# Designing a nanobody against PilZ

The target is the bacterial pilus assembly protein PilZ.

Target sequence: MLQTLLSSLRVDASNDRQETKRRYPRRYVDRCVAVVHGRTFPVENWSLGGLLLQADDRLFGNEQDLGITIKFKLRNNILDINHSATVVRKSNGKVALRLEPLSQTTGHQFQQVIDDSVAEEFAVSQA

Starting nanobody, numbered sequentially along the chain: DVQLQASGGGSVQAGGSLRLSCVASQNISSIMAMGWYRQVPGSQRERVALILGDFISYAGSVEGRFTISRDNAKNSIYLQMNNLKPEDSAVYYCRAFLGRNYWGQGTQVTVSS

A model of the two together, with the target as the first chain:
């Protein structure tokens, strides 16, 4: 189930589809899901400040504090990042979460996601 | 696109200090991550120091000796390198991540015994 969702959200790095005309890393958006209270939600986009989930907004309350697991499919593994977030907006089947400041542990884990992006970019650009 | 200009490399005796600077062509307060990487001949670039929001990380080999810092007003990051060792000799690159990776040109650091 989770692997199927991660696979369906993945953007092939060598793909020249319509999405490659965009100049920001859709790969990160397409490579992660959020698990909240045992339910898995697609992540539309992410930053260190927050996530935008595709979710039934009736499942969440404004200003609700949540424990979340963000699952990233990296080149060689799946990385689970457990963190705290707050619902800051919900509308039209989307829920915006604000992430709490990174701990040393989650900071190191996000560093691994970013390092994996560098490694993937290097491999793709290999001449 | 972000252009990065690295400077501050040079030659120094073991135990000495150098300070690297990296100036970005745009406001760095909106950049997700910035950092320093280094490369010796025959090896891949390795991460030396990273600023990721308020999180700062160092490679184990430089922890306690190097300090990365950020000055948003000057659109710059810095790497203060103290107690330099010959194994710190490398070309140092600054990096910015804003949707994709941007790299500065390298600056050579040479530490002699």
């Amino acid at each position: 189930m989770l692997q199927t969702l991660l696979s369906s959200l993945r953007v092939d790095a060598s793909n020249d589809r319509q999405e490659t005309k965009r100049r920001y890393p859709r790969r990160y958006v397409d490579r992660c899901v959020a698990v909240v209270h045992g339910r898995t939600f697609p992540v539309e986009n992410w930053s260190l400040g927050g996530l935008l989930l595709q979710a039934d907004d009736r499942l969440f309350g404004n200003e609700q504090d949540l424990g979340i697991t963000i699952k990233f499919k990296l080149r060689n593994n799946i990385l689970d990042i457990n963190h705290s977030a707050t619902v800051v907006r919900k509308s039209n089947g989307k829920v915006a979460l604000r992430l709490e400041p990174l701990s040393q542990t989650t900071g190191h884990q996000f560093q691994q996601v970013i390092d994996d992006s560098v490694a993937e970019e290097f491999a793709v650009s290999q001449a | 696109d972000v252009q990065l200009q690295a400077s501050g490399g040079g030659s120094v005796q073991a135990g000495g200090s150098l300070r690297l600077s990296c100036v970005a062509s745009q406001n760095i307060s909106s950049i997700m991550a910035m950092g320093w990487y280094r490369q010796v001949p025959g090896s891949q670039r390795e991460r030396v120091a990273l600023i990721l929001g308020d999180f700062i990380s160092y490679a184990g080999s430089v922890e306690g000796r190097f300090t990365i810092s950020r000055d948003n007003a000057k659109n710059s990051i810095y790497l203060q390198m103290n107690n330099l060792k010959p194994e710190d000799s490398a070309v140092y690159y600054c990096r910015a991540f804003l949707g994709r990776n941007y790299w500065g040109q390298g600056t050579q650091v040479t530490v002699s015994s």

The structures here are computed, and every effect on binding is a prediction from a model's assessment of the interface, not a measurement.

Round 1. Phe55His, in CDR2, scores below the starting design, our first reference. The phenylalanine lies against the target's helical Gln104, Gly107 and His108, whereas the histidine variant cannot be placed reliably. Glycine leaves a flat patch on a helix, which probably suits a broad, nonpolar ring better than a smaller, polar one.

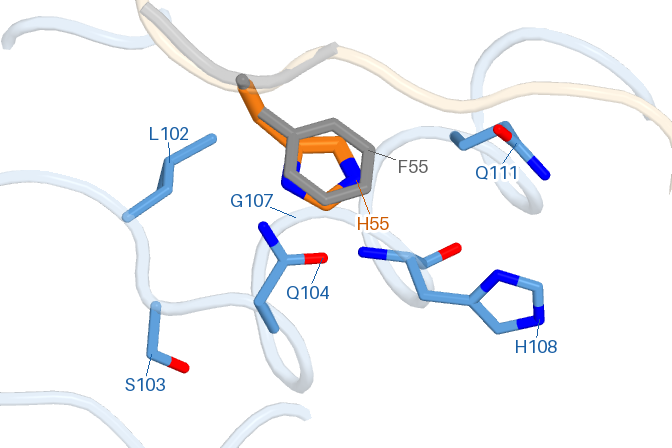
Phe55His overlaid on the earlier pose near target Gln104, Gly107 and His108, with the old side chain gray, the new one orange and target residues blue. Each close-up shows one of several predicted models, with close polar atoms joined by dashes; the description keeps to bonds found in a majority of the models.

Round 2. Gly53Arg, also in CDR2, is predicted to weaken binding. The glycine only grazes the target's Leu48, and arginine leaves the docking uncertain. A long, charged side chain may be hard to accommodate beside that leucine.

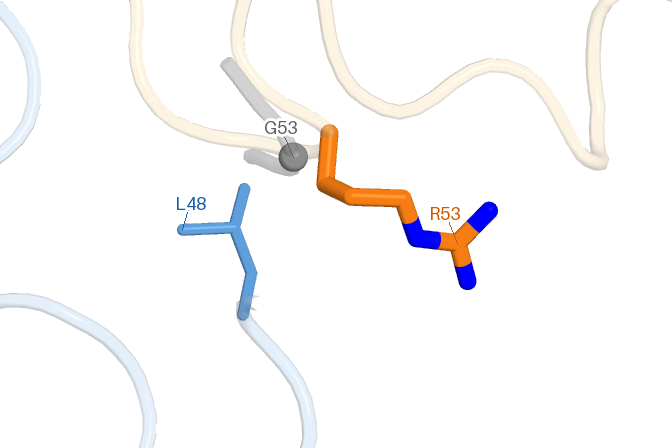
Gly53Arg overlaid on the earlier pose, beside target Leu48.

Round 3. Leu52Ile is predicted to stabilize the complex and becomes the reference. This CDR2 residue keeps its hydrophobic contacts with the target's Leu102, Phe110 and Ile114, and trades Leu48 for Gln111. As the pose shifts, the nanobody's Arg95 gains a salt bridge to target Glu121, while its Met32 leaves target Ser47. The isomers differ in where they branch, so the gain probably comes from shape.

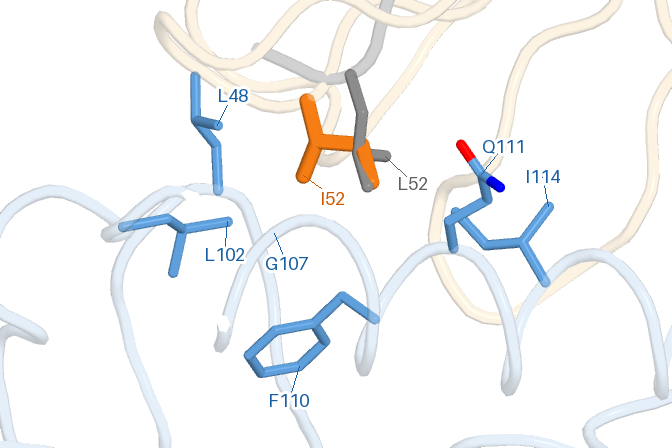
Leu52Ile among target Leu48, Leu102, Phe110, Gln111 and Ile114.

Round 4. Phe55Gln scores far below the reference. The ring that covered the target's Gln104, Gly107 and His108 is gone, and no dependable pose emerges. Together with the histidine result, this suggests that polar side chains replace that flat, hydrophobic surface poorly.

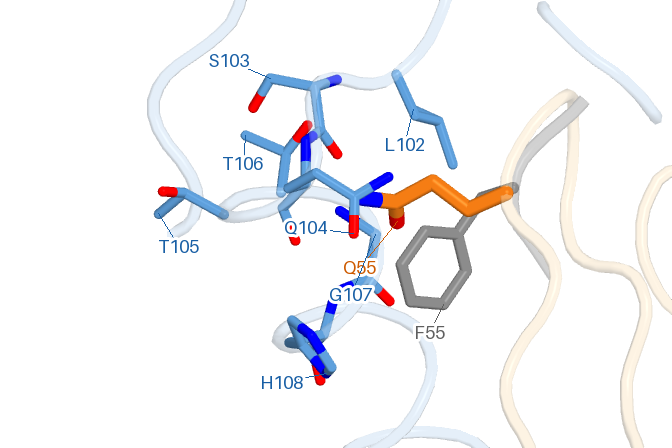
Phe55Gln overlaid on the earlier pose, along target Leu102 through His108.

Round 5. With Leu50Val, in CDR2, predicted binding weakens. Leucine rests against the target's Gln111 and Ile114, but the shorter valine only skims Gln111, apparently lacking the reach. The nanobody's Phe97 picks up target Trp46, while its Arg95 loses the salt bridge.

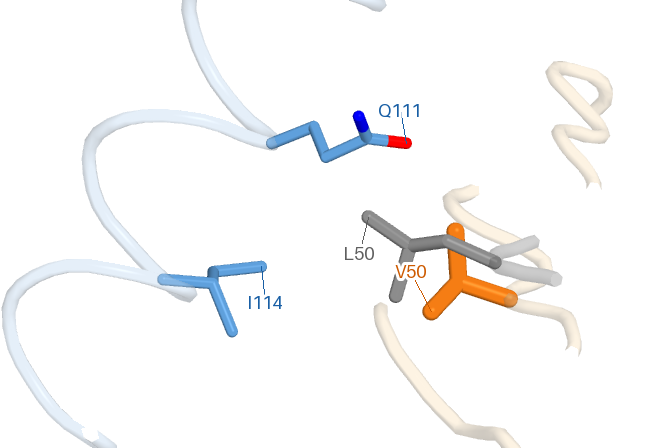
Leu50Val beside target Gln111 and Ile114.

Round 6. Ile52Val is predicted to destabilize the complex. Valine still meets the target's Leu102 and Ile114 but lets go of Phe110 and Gln111, and the shifted pose lacks the nanobody's Arg95 salt bridge. Valine branches like isoleucine but is a carbon shorter, so this site seems to need length as well as shape.

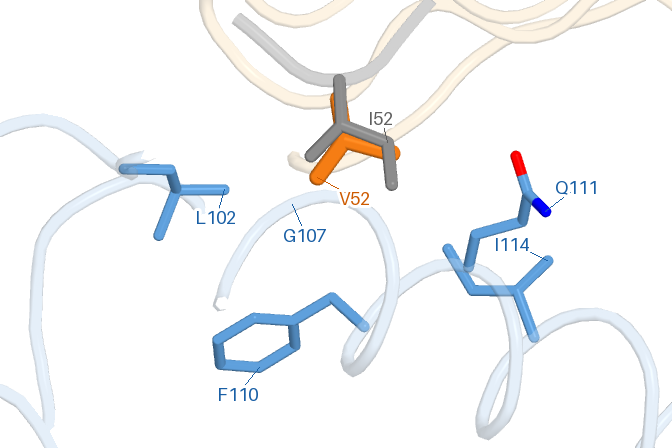
Ile52Val near target Leu102, Phe110, Gln111 and Ile114.

Round 7. Ser57Glu, in CDR2, is predicted to weaken binding sharply. Serine hydrogen-bonds to the target's Gln111, while the glutamate variant finds no trustworthy placement. A longer, charged side chain may not fit so close to the helix.

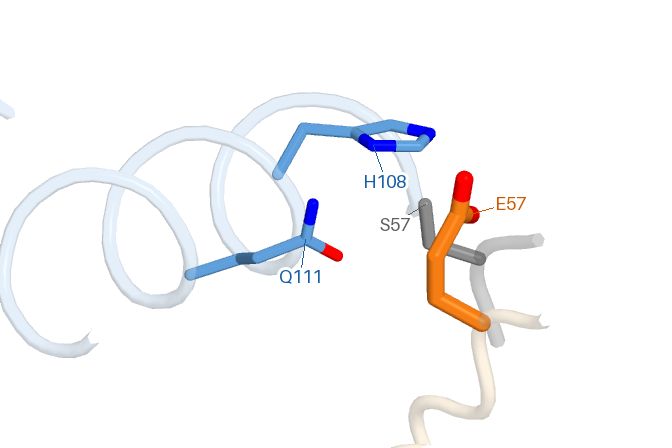
Ser57Glu near target His108 and Gln111.

Round 8. Ser57His lands far below the reference. Histidine keeps a hydrogen bond to the target's Gln111 and also leans against it, yet the nanobody's Arg95 salt bridge disappears. Both replacements for serine are bulkier, which suggests that size matters here even when the bond survives.

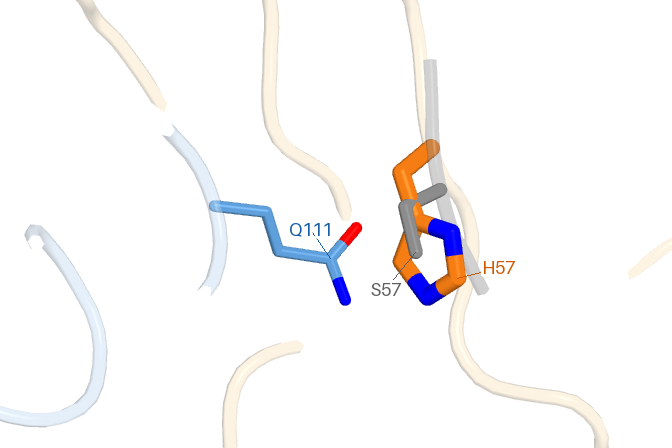
Ser57His beside target Gln111.

Round 9. Tyr102Pro, in CDR3, scores level with the reference and is not kept. The pose moves, but neither residue makes lasting contact with the target, which may explain why so drastic a swap is tolerated.

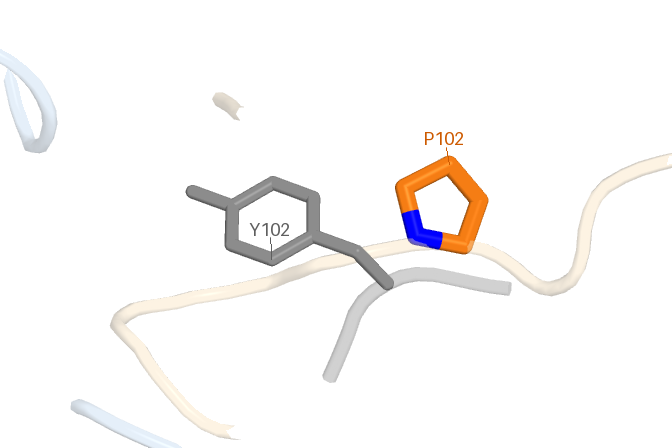
Tyr102Pro with the old binder overlaid on the new pose, and no target residue close enough to draw.

Round 10. Arg100Glu, in CDR3, leaves predicted binding about the same, so the reference stands. Arginine lies against the target's Tyr24, whereas glutamate has no regular partner in the shifted pose. That contact appears dispensable, and reversing the charge brings no net benefit.

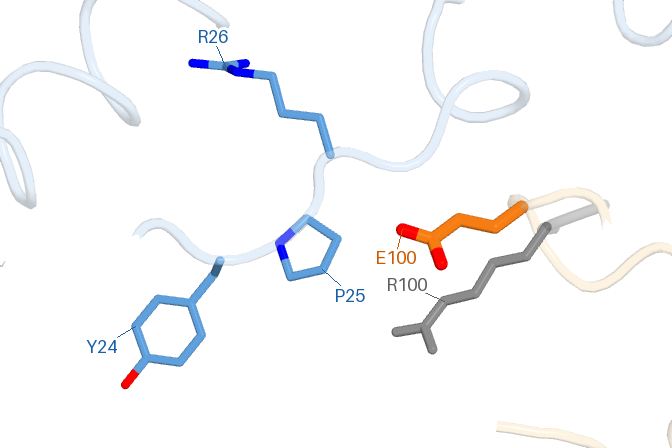
Arg100Glu near target Tyr24, Pro25 and Arg26.

Round 11. Ser29Arg, in CDR1, scores on a par with the reference and is set aside. Serine brushes the target's Leu48, and arginine holds no consistent contact. The pose adjusts so that the nanobody's Met32, Arg95 and Phe97 newly engage target Ser47, Ser117 and Trp46, respectively. Extra contacts do not necessarily improve the prediction.

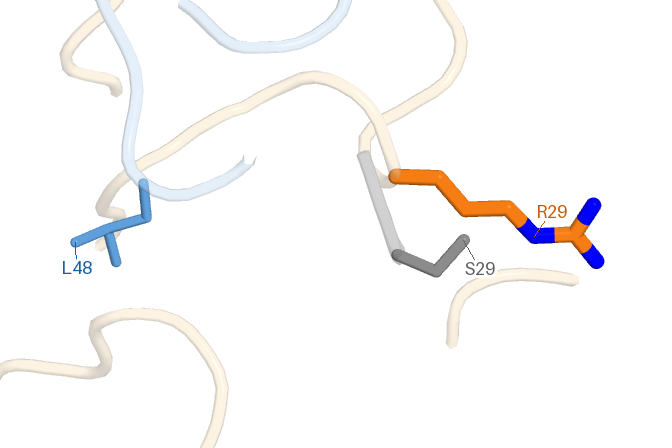
Ser29Arg near target Leu48.

Round 12. Gly99Glu, in CDR3, is predicted to strengthen binding and gives a new reference. Glycine just reaches the target's Arg27, and glutamate lightly touches Arg26, Arg27 and Val29. The pose shifts, with the nanobody's Ser29 forming a backbone hydrogen bond to target Arg23 and its Met32 settling against Tyr24 and Arg27. In exchange, its Leu50 leaves target Gln111, its Ile52 leaves Phe110, and its Arg95 loses the salt bridge. Negative charge plausibly suits this arginine-rich loop, although the glutamate forms no salt bridge of its own.

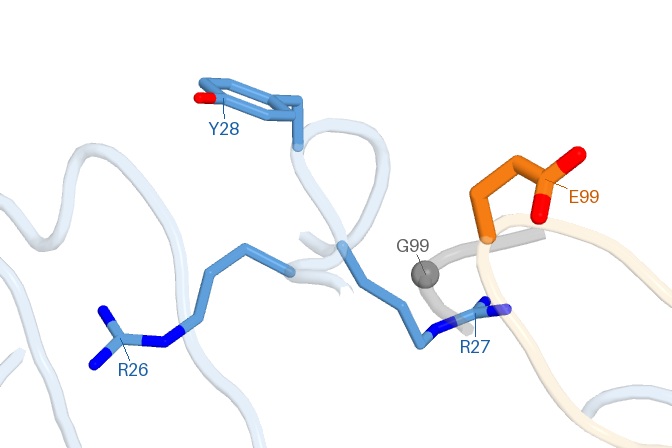
Gly99Glu beside target Arg26, Arg27 and Tyr28.

Round 13. Leu98Ser, in CDR3, scores above the reference and takes its place. Both residues make a backbone hydrogen bond to the target's Arg27, so the differences lie nearby. The nanobody's Arg95 regains its salt bridge to Glu121, and its Asn101 gains a hydrogen bond to target Arg27 while giving up one to Ser117 and its packing with Glu121. A smaller side chain may let CDR3 settle more comfortably.

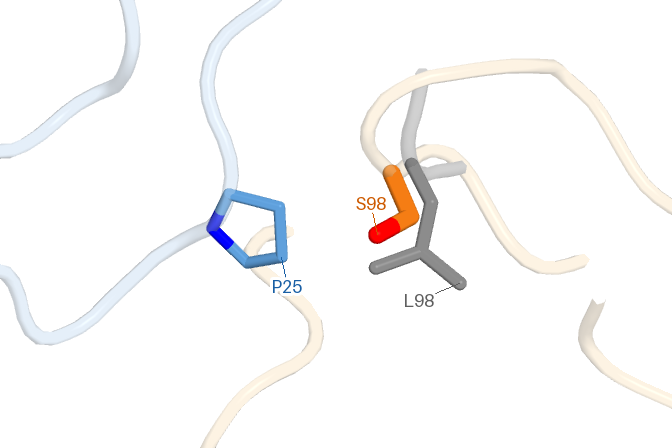
Leu98Ser near target Pro25.

Round 14. Ser98Gln is predicted to destabilize the complex. Glutamine retains the backbone bond to the target's Arg27 and adds contact with Pro25. The nanobody's Asn101 rests against target Glu121 again, but its Arg95 loses the salt bridge. This echoes the leucine version, suggesting that serine's advantage is its small size more than its polarity.

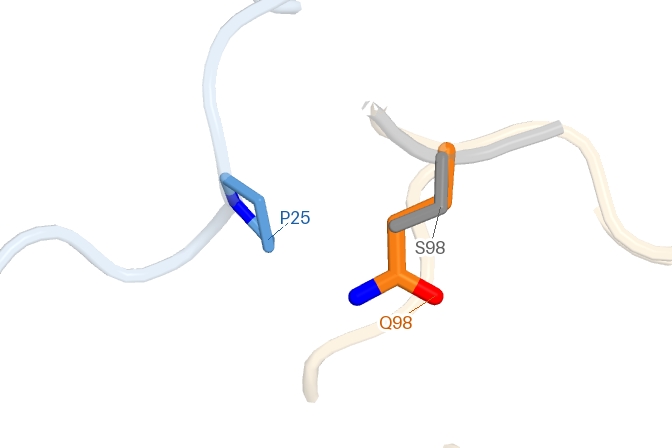
Ser98Gln beside target Pro25.

Round 15. For Phe97Gln, in CDR3, the prediction is weaker binding. Phenylalanine spans the target's Arg27, Trp46 and Ile114, whereas glutamine keeps only Arg27. Elsewhere, the nanobody's Ser30 and Asn101 gain hydrogen bonds to the target's Arg23 backbone and Ser117, and its Arg45 replaces Gln44 against target Phe122. These gains apparently cannot repay the lost hydrophobic packing.

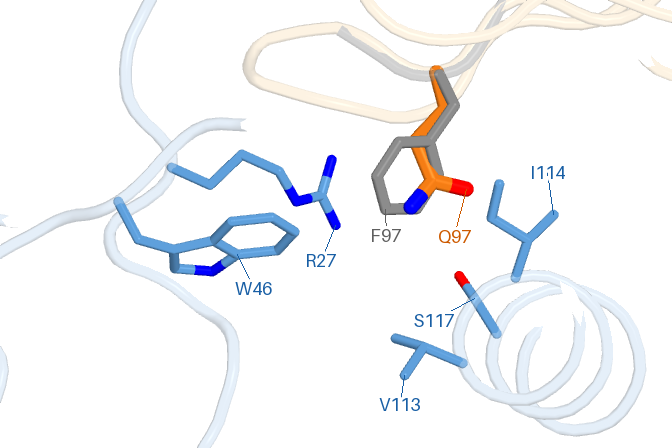
Phe97Gln among target Arg27, Trp46, Ile114 and Ser117.

Round 16. Ser98Pro scores far below the reference. The backbone hydrogen bond to the target's Arg27 vanishes, leaving only glancing contact with Tyr28 and Trp46. In the altered pose, the nanobody's Phe97 gains target Val118, but its Met32 leaves Tyr24 and Arg27, and its Arg95 no longer bonds to Ser117. Proline has no backbone NH and restricts loop shape, and either could explain why it breaks a bond that leucine, serine and glutamine all keep.

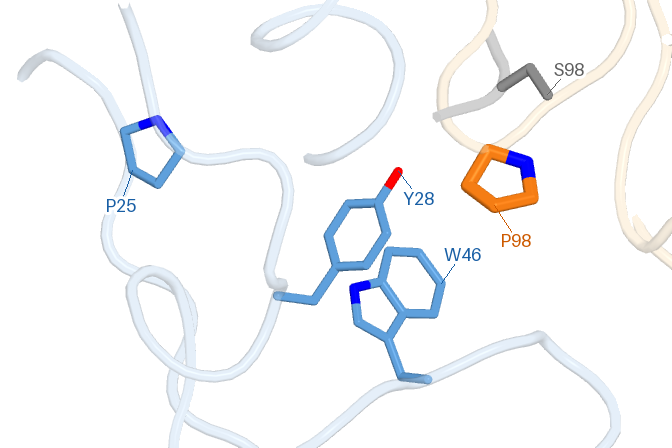
Ser98Pro near target Pro25, Tyr28 and Trp46.

The best design is the reference from round 13, carrying Leu52Ile + Leu98Ser + Gly99Glu. It scores far above the starting nanobody, and its interface is modelled with confidence.

Final sequence: DVQLQASGGGSVQAGGSLRLSCVASQNISSIMAMGWYRQVPGSQRERVALIIGDFISYAGSVEGRFTISRDNAKNSIYLQMNNLKPEDSAVYYCRAFSERNYWGQGTQVTVSS

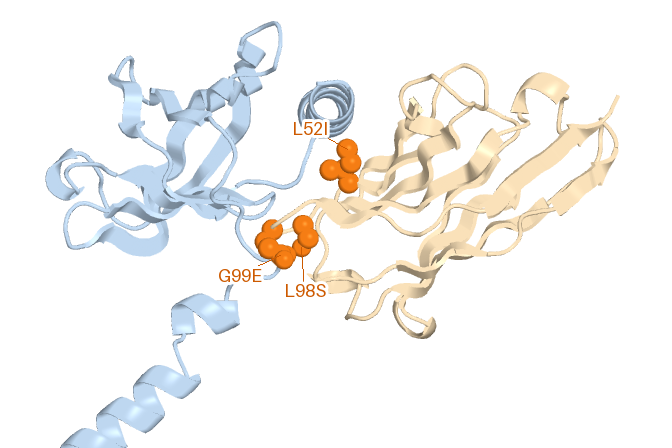
The final complex, with the target pale blue, the nanobody pale orange and the changed side chains as orange spheres.

Against PilZ, the predictions favor hydrophobic side chains of the right shape along the target's helix. The nanobody does best with phenylalanine at 55 over target Gly107, isoleucine at 52 against Leu48, Leu102, Phe110 and Ile114, leucine at 50 reaching Ile114, and phenylalanine at 97 linking Trp46 and Ile114.

Around that core, they favor a small serine at nanobody position 57 bonding to target Gln111, another at 98 with its backbone bonded to Arg27, and glutamate at 99 beside the arginine-rich loop. The nanobody's Arg47 and Arg95 form salt bridges with target Asp115 and Glu121, its Met32 lies among Tyr24, Arg27 and Trp46, and its Tyr37 and Trp103 meet Val118, though none of these positions is varied.

The changes to avoid in the nanobody, by these predictions, are polar replacements at 55 or 97, shortening 50 or 52 to valine, arginine at 53, bulk at 57 or 98, and especially proline at 98. Positions 29, 100 and 102 look more forgiving, each on the evidence of a single change.